Fitting a minibinder to a DUF6673 protein

The helical surface of the DUF6673 family protein from Ruminococcus poses a problem of mixed chemistry. Aromatic and aliphatic side chains lie alongside acids and bases, so a binder has to cover the greasy parts while accommodating the charges. Here an 85-residue minibinder takes on that problem through a series of variants, each compared with the best design so far, called the parent sequence. All structures and outcomes come from comparing computed models of the complex, and none is measured.

Target sequence: MDEINWKTYGVDAESAAFWDKYNAAVKNAVEREKEASPKLESDKIRKYCNDFRIFYADLIGEENAKAVLSDVPDNKRCFDAVYASLLRCIHDQKAEANRRIAGILLKYAPKTRGNGNAAPTV

Starting binder sequence: MIIIVLKLNMTFVNLTGGGNGISNDAIIDTLIRIAKDHVKEKKQDAEDVEDIVDFVKVLLQEFNYTKRQVKYYTSKMRRELRKAL

Here is the predicted structure of the unmutated complex.
Amino acid sequence: MDEINWKTYGVDAESAAFWDKYNAAVKNAVEREKEASPKLESDKIRKYCNDFRIFYADLIGEENAKAVLSDVPDNKRCFDAVYASLLRCIHDQKAEANRRIAGILLKYAPKTRGNGNAAPTV
Amino acid sequence: MIIIVLKLNMTFVNLTGGGNGISNDAIIDTLIRIAKDHVKEKKQDAEDVEDIVDFVKVLLQEFNYTKRQVKYYTSKMRRELRKAL
Repeated sequence: MDEINWKTYGVDAESAAFWDKYNAAVKNAVEREKEASPKLESDKIRKYCNDFRIFYADLIGEENAKAVLSDVPDNKRCFDAVYASLLRCIHDQKAEANRRIAGILLKYAPKTRGNGNAAPTV
Repeated sequence: MIIIVLKLNMTFVNLTGGGNGISNDAIIDTLIRIAKDHVKEKKQDAEDVEDIVDFVKVLLQEFNYTKRQVKYYTSKMRRELRKAL
């Protein structure tokens, strides 16, 4: 799958405006879940995928959401992969910000242990 | 279904992005606890448990966990979630 460049669609973990949109999209998804759940597996899959289409429209706008999802079939694994890629983008942005802060703090107490990229971020 | 996915993901991102060296075991145990509470609250069934486990599999793969780690953690999650049924 081609990499989605989430940054070009306004994904910025350090932006209050981005988090306002994210939180609103989550709130709207919570309200949608109060609706009756489909019984047929095919309808469950379609609802799951459509709930994400609405989520992305809330997050990055309808035109951008359609562009991102234009070739994504109604398949749970495909939509899981798209969402996981968004999470990776957000995670990488947060981790980079934390490395900048950690690098500043380490100036006062240099360490010989090369632990920075081995374990907990992956 | 989308709600449990959104809950697990924010927890995962917050724990892995915090820069404090939280172990993978601690991260996964936290995800399991949140998912267990969700399964009980929504009175989900075995099929719903598999959907949650499938999402976590995709999440761990996206974050470059090894095949062995993915099998280990998804198996652990499946066992624990089935206890909530």

The first variant combines V5F, I22Y and F63Y. Binder Val5, in helix 1, rests against target Tyr48 and Tyr83, loop residue Ile22 has no lasting contact, and Phe63, in helix 3, meets target Leu87, Arg88 and His91. The variant is predicted to bind far worse, and the model cannot place it reliably on the target. Crowding at position 5 is plausible, but the three changes cannot be separated.

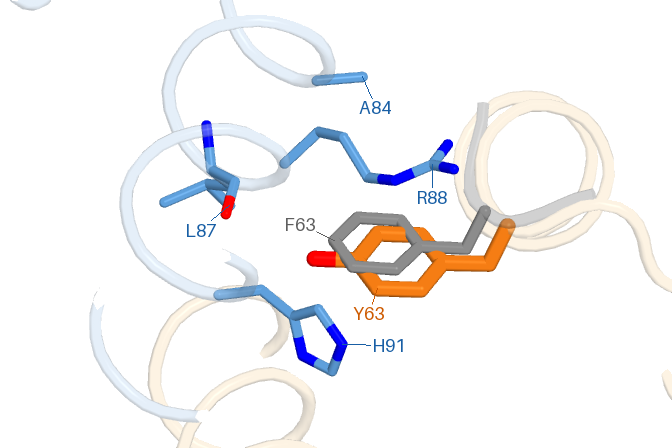
F63Y beside target Ala84, Leu87, Arg88 and His91, with the old side chain gray, the new one orange and target residues blue. Dashes in these pictures mark polar contacts in a single prediction; the text goes by what most predictions agree on, which may be fewer bonds.

Q44V replaces a binder loop glutamine that has no regular partner on the target. The calculation is indifferent. Valine finds no partner either, which probably explains the tie.

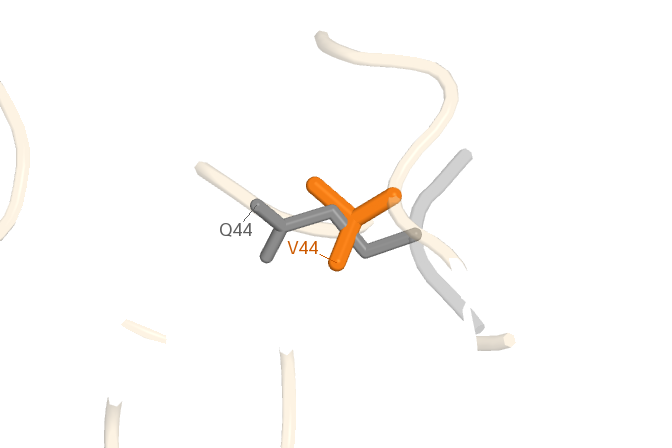
Q44V, with no target residue near enough to draw.

I27T alters an isoleucine in binder helix 2, also without a settled target contact. Predicted binding stays about the same. Threonine remains unengaged, and a new salt bridge between binder Glu47 and target Lys44 brings no evident benefit.

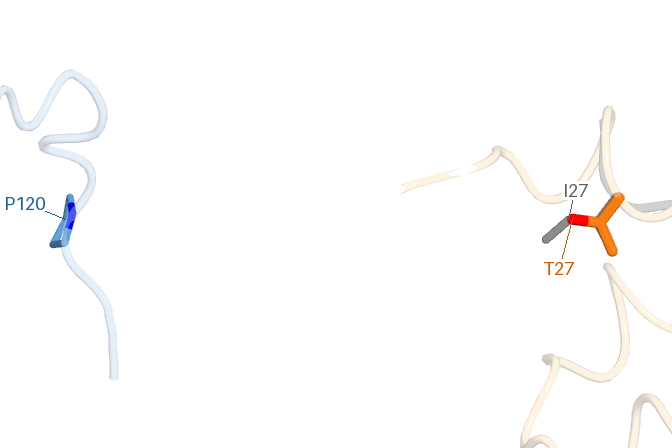
I27T with target Pro120.

D54N, F55Y and K57E all fall in binder helix 3. Asp54 grazes target Asp80, binder Phe55 lies against target Asp80 and Tyr83, and Lys57 has no consistent partner. The result is another tie. Tyr55 keeps the old ring's contacts and Glu57 forms a salt bridge with target Arg77, but such a pair may gain little over contact with water.

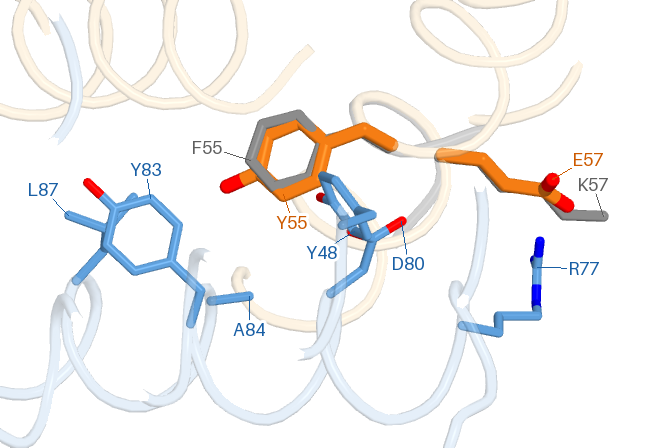
F55Y and K57E near target Arg77, Asp80 and Tyr83.

Next come G17S, E47S and D51S. The backbone of binder Gly17, in helix 1, hydrogen-bonds to target Asn98. In helix 3, binder Glu47 and Asp51 both sit near the negative charge of target Glu41, while Asp51 also pairs with target Lys76. The calculation strongly favors this variant, which becomes the parent sequence.

Ser17 keeps the backbone bond and adds contact with target His91 and Lys94. Ser47 and Ser51 hydrogen-bond to target Glu41 and Lys76 respectively, and binder Asp45 and Asp48 gain salt bridges to target Lys44. Trading repelled acids for small, neutral hydrogen-bonding groups is a likely benefit, though Ser17 may share the credit.

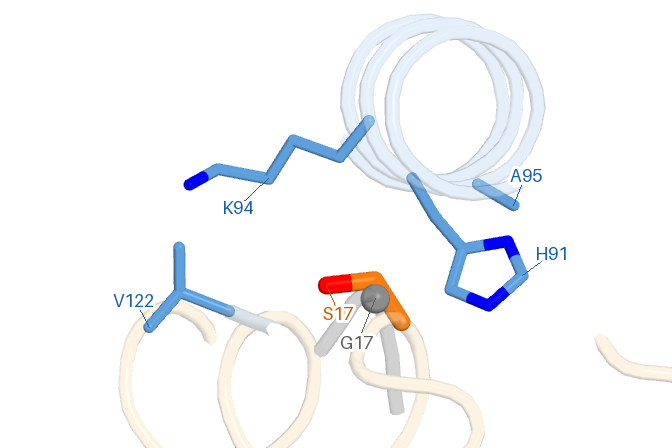
G17S near target His91, Lys94 and Ala95.

I3E, S51D and D54S are tried together. Binder Ile3, in helix 1, touches target Ala29, Val30 and Glu33, Ser51 bonds to target Lys76, and Asp54 brushes target Lys76 and Asp80. This combination is predicted to bind worse. Glu3 lies near the like charge of target Glu33. Binder Asp51 regains its salt bridge but again approaches target Glu41, and binder Asp45, Ser47 and Asp48 lose their polar links. Renewed repulsion may be responsible.

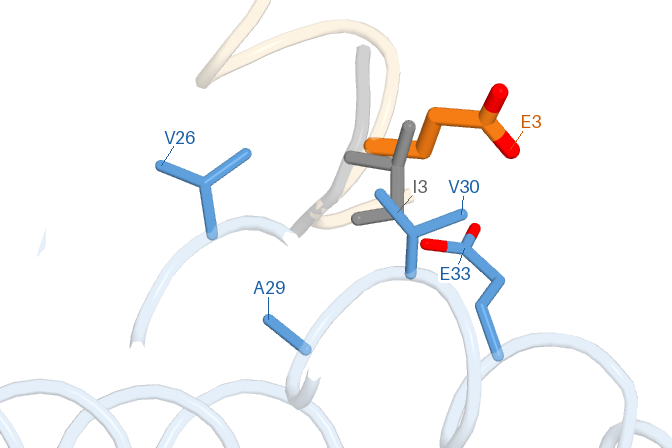
I3E with target Val26, Ala29, Val30 and Glu33.

D45Q changes the binder loop aspartate that pairs with target Lys44. It is disfavored by the calculation. Glutamine only skims the lysine, and hydrogen bonds from binder Ser47 and Ser51 disappear, suggesting that the aspartate helps position this region.

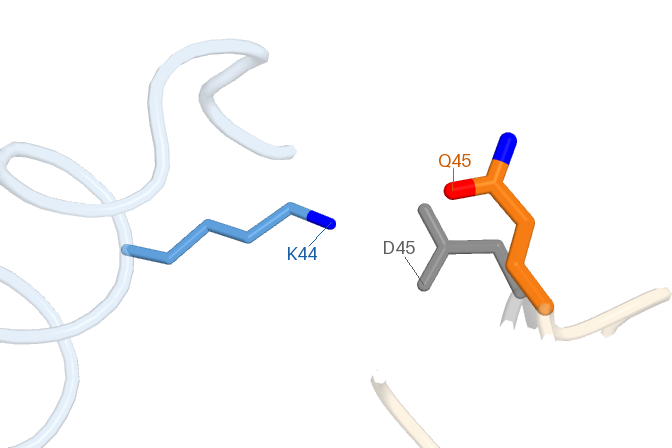
D45Q beside target Lys44.

D45F replaces the same partner of target Lys44 with an aromatic ring. Predicted binding is again worse. Phenylalanine makes no sustained contact and the same serine bonds are lost, so a short, acidic side chain seems to suit this loop better than either replacement.

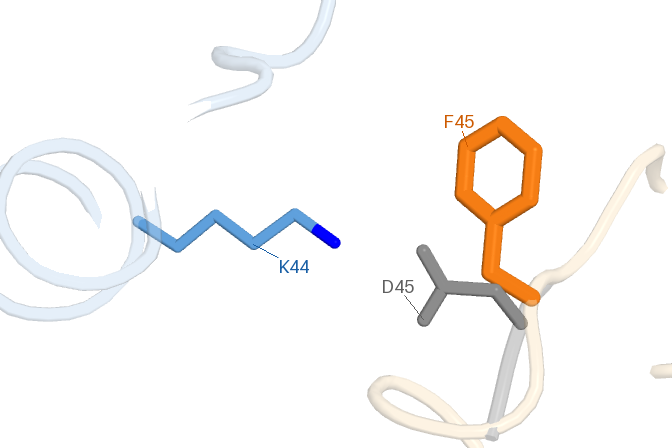
D45F beside target Lys44.

I3E now appears alone, replacing the isoleucine that meets target Ala29, Val30 and Glu33. The variant is predicted to bind better and is carried forward. Glu3 retains contact with Val30 and a backbone bond to Glu33, while binder Ile2 and Leu6 regain contact with target Ala29 and Val26. Better seating of the helix may outweigh the nearby like charge. The earlier triple's penalty therefore probably involves S51D, D54S or both.

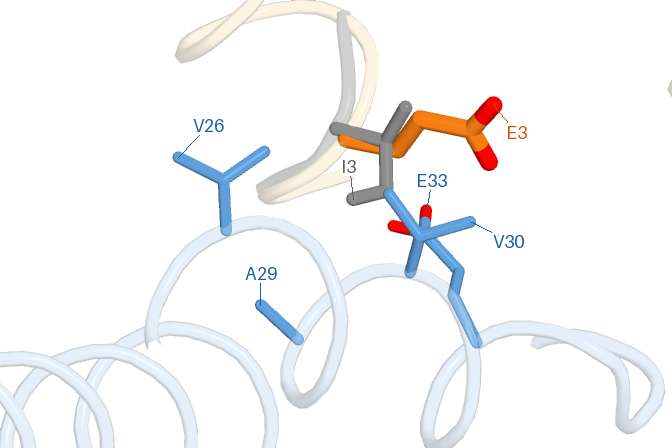
I3E alone, with target Val26, Ala29, Val30 and Glu33.

N9G removes a helix 1 side chain that presses against target Tyr83 and Leu87. Predicted binding is far better, and Gly9 joins the parent sequence. Glycine hardly reaches those residues, while binder Glu62 gains contact with target Ser85. Glycine usually destabilizes a helix, but here it may relieve crowding or avoid burying a polar amide against a greasy surface.

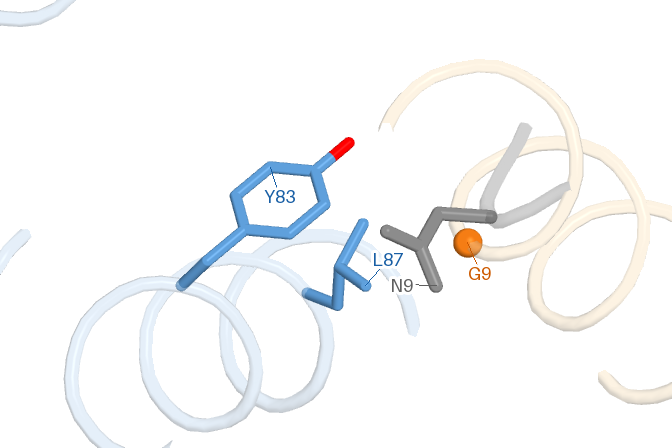
N9G opposite target Tyr83 and Leu87.

Another variant joins E3F, I22V and F63Y. Binder Glu3 contacts target Val30 and Glu33, Ile22 grazes target Val122, and Phe63 lies against target Leu87, Arg88 and His91. The calculation shows no clear preference. Phe3 meets target Val26 and Val30, Val22 is unengaged, and Tyr63 gives up Leu87 but hydrogen-bonds to His91. Gains and losses may cancel. Tolerance of F63Y here makes V5F or I22Y the likelier trouble in the first variant.

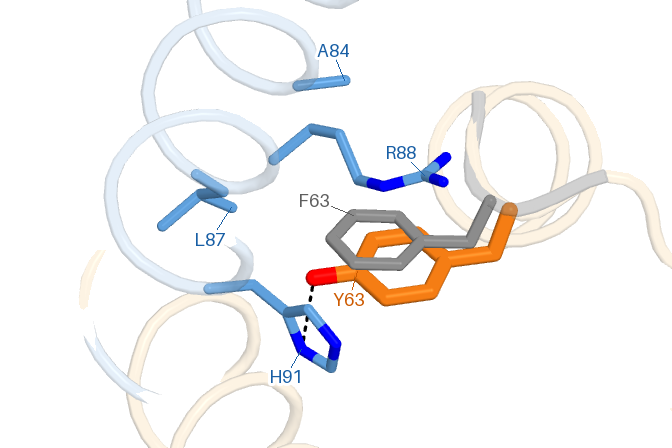
F63Y among target Ala84, Leu87, Arg88 and His91.

V13Y enlarges a helix 1 valine that touches target Leu87, His91 and Lys94. Modelled binding is essentially unchanged. Tyrosine keeps His91 and reaches target Trp19 and Ile90, apparently exchanging one patch of contact for a comparable one.

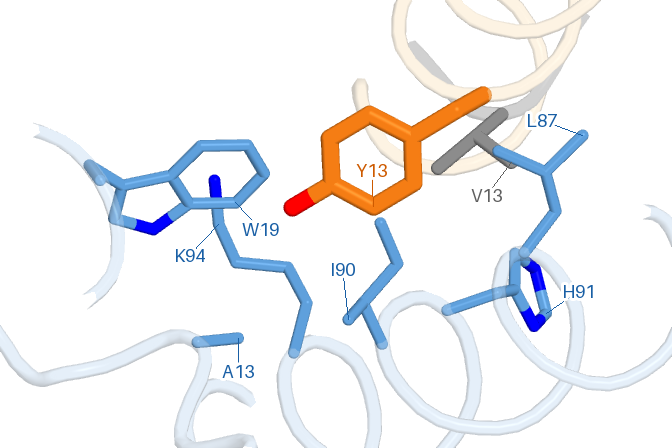
V13Y near target Trp19, Leu87, Ile90, His91 and Lys94.

M1F changes the binder's first residue, which leans on target Tyr48 and bonds through its backbone to target Glu33. It is strongly disfavored by the calculation. Phenylalanine keeps those contacts, yet binder Asp45, Ser47 and Asp48 lose their links to target Lys44 and Glu41. A rigid ring may shift the binder where flexible methionine adapts, though the local contacts do not explain the size of the penalty.

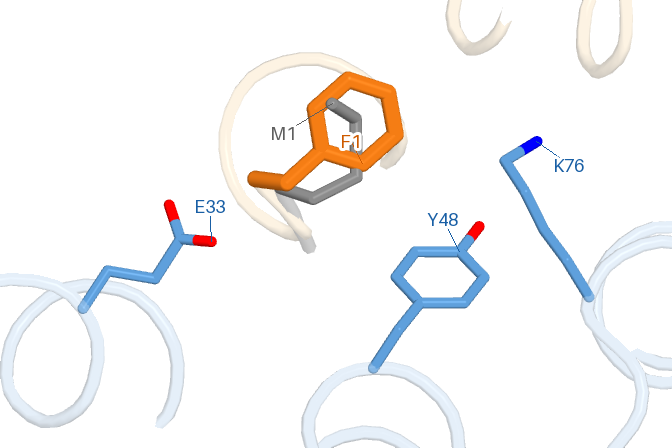
M1F with target Glu33, Tyr48 and Lys76.

D48K reverses the charge of a helix 3 aspartate paired with target Lys44. The variant is predicted to bind about as well as the parent sequence. Lys48 finds no stable partner, and polar links from binder Asp45, Ser47 and Ser51 also lapse. This tie suggests that similar lost links cannot by themselves explain the penalties at binder positions 1 and 45.

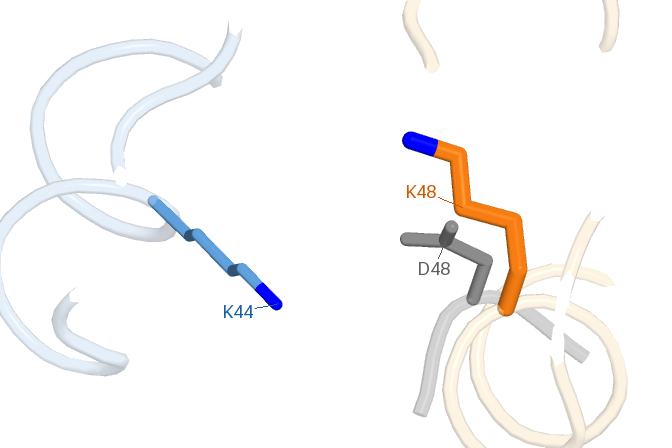
D48K beside target Lys44.

L6M, N20S and D37N come as a set. Binder Leu6, in helix 1, nestles among target Val26, Phe52, Phe55 and Tyr83, whereas binder Asn20 in a loop and Asp37 in helix 2 lack regular contacts. The prediction holds level. Met6 keeps leucine's neighbors and adds target Ala29, and the other two remain unengaged, so a similar hydrophobic side chain seems acceptable in this pocket.

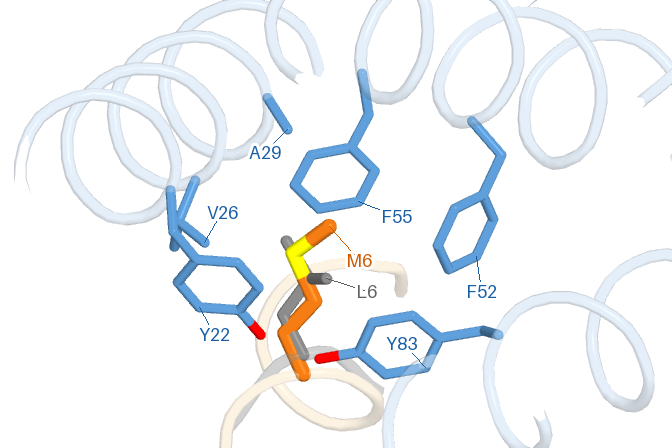
L6M among target Val26, Ala29, Phe52, Phe55 and Tyr83.

N14W and L15V in helix 1 accompany E62D in helix 3. Binder Asn14 skims target Lys94, Leu15 has no persistent contact, and Glu62 touches target Ala84 and Ser85 while pairing with Arg88. The calculation neither favors nor disfavors the set. Trp14 and Val15 do not engage the target, and the shorter Asp62 loses Ser85 but keeps the salt bridge, which may suffice.

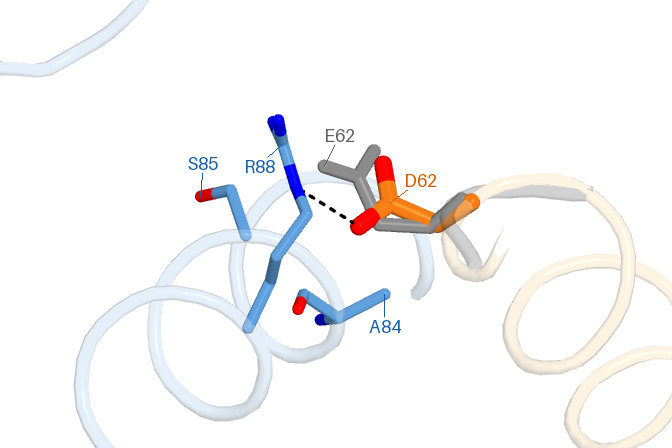
E62D near target Ala84, Ser85 and Arg88.

V58I lengthens a helix 3 valine resting on target Asp80 and Ala81. Expected binding is much the same. Isoleucine also reaches target Arg77, but presumably buries too little extra surface to matter.

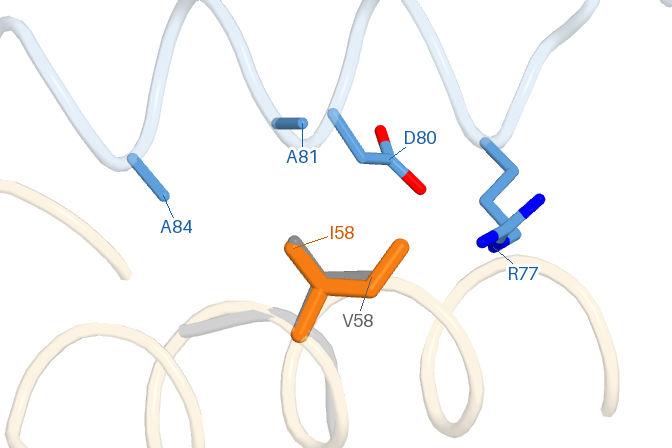
V58I with target Arg77, Asp80, Ala81 and Ala84.

The best design carries I3E, N9G, G17S, E47S and D51S. Its interface is confidently modelled, and it is predicted to bind far better than the start.

Final binder sequence: MIEIVLKLGMTFVNLTSGGNGISNDAIIDTLIRIAKDHVKEKKQDASDVESIVDFVKVLLQEFNYTKRQVKYYTSKMRRELRKAL

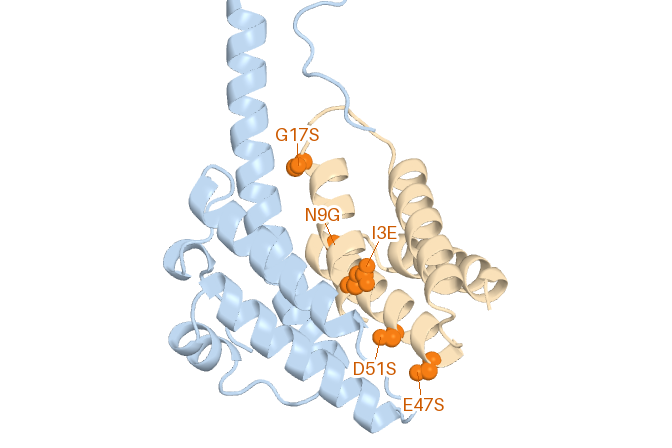
The final complex, with the target pale blue, the binder pale orange and side chains that differ from the start as orange spheres.

The predictions favor a binder that lays a largely hydrophobic face along this target. Binder Met1, Ile2, Val5, Leu6, Met10 and Val13 cover a surface that includes target Trp19, Tyr48, Phe52, Tyr83 and Leu87. From helix 3, binder Phe55, Val58 and Phe63 add packing, and an acid at position 62 pairs with target Arg88. Greater bulk or greasiness is no dependable gain: position 9 prefers glycine to asparagine, position 3 prefers glutamate to isoleucine, and enlarging positions 13 or 58 makes little difference.

Near target Glu41, Lys44 and Lys76, the calculations favor aspartate at binder position 45 and small, neutral polar residues at 47 and 51, although those serines are favored only as a set with Ser17. The predictions argue against phenylalanine at binder position 1, against glutamine or phenylalanine at 45 and, less certainly, against a large ring at 5 or acids close to target Glu41.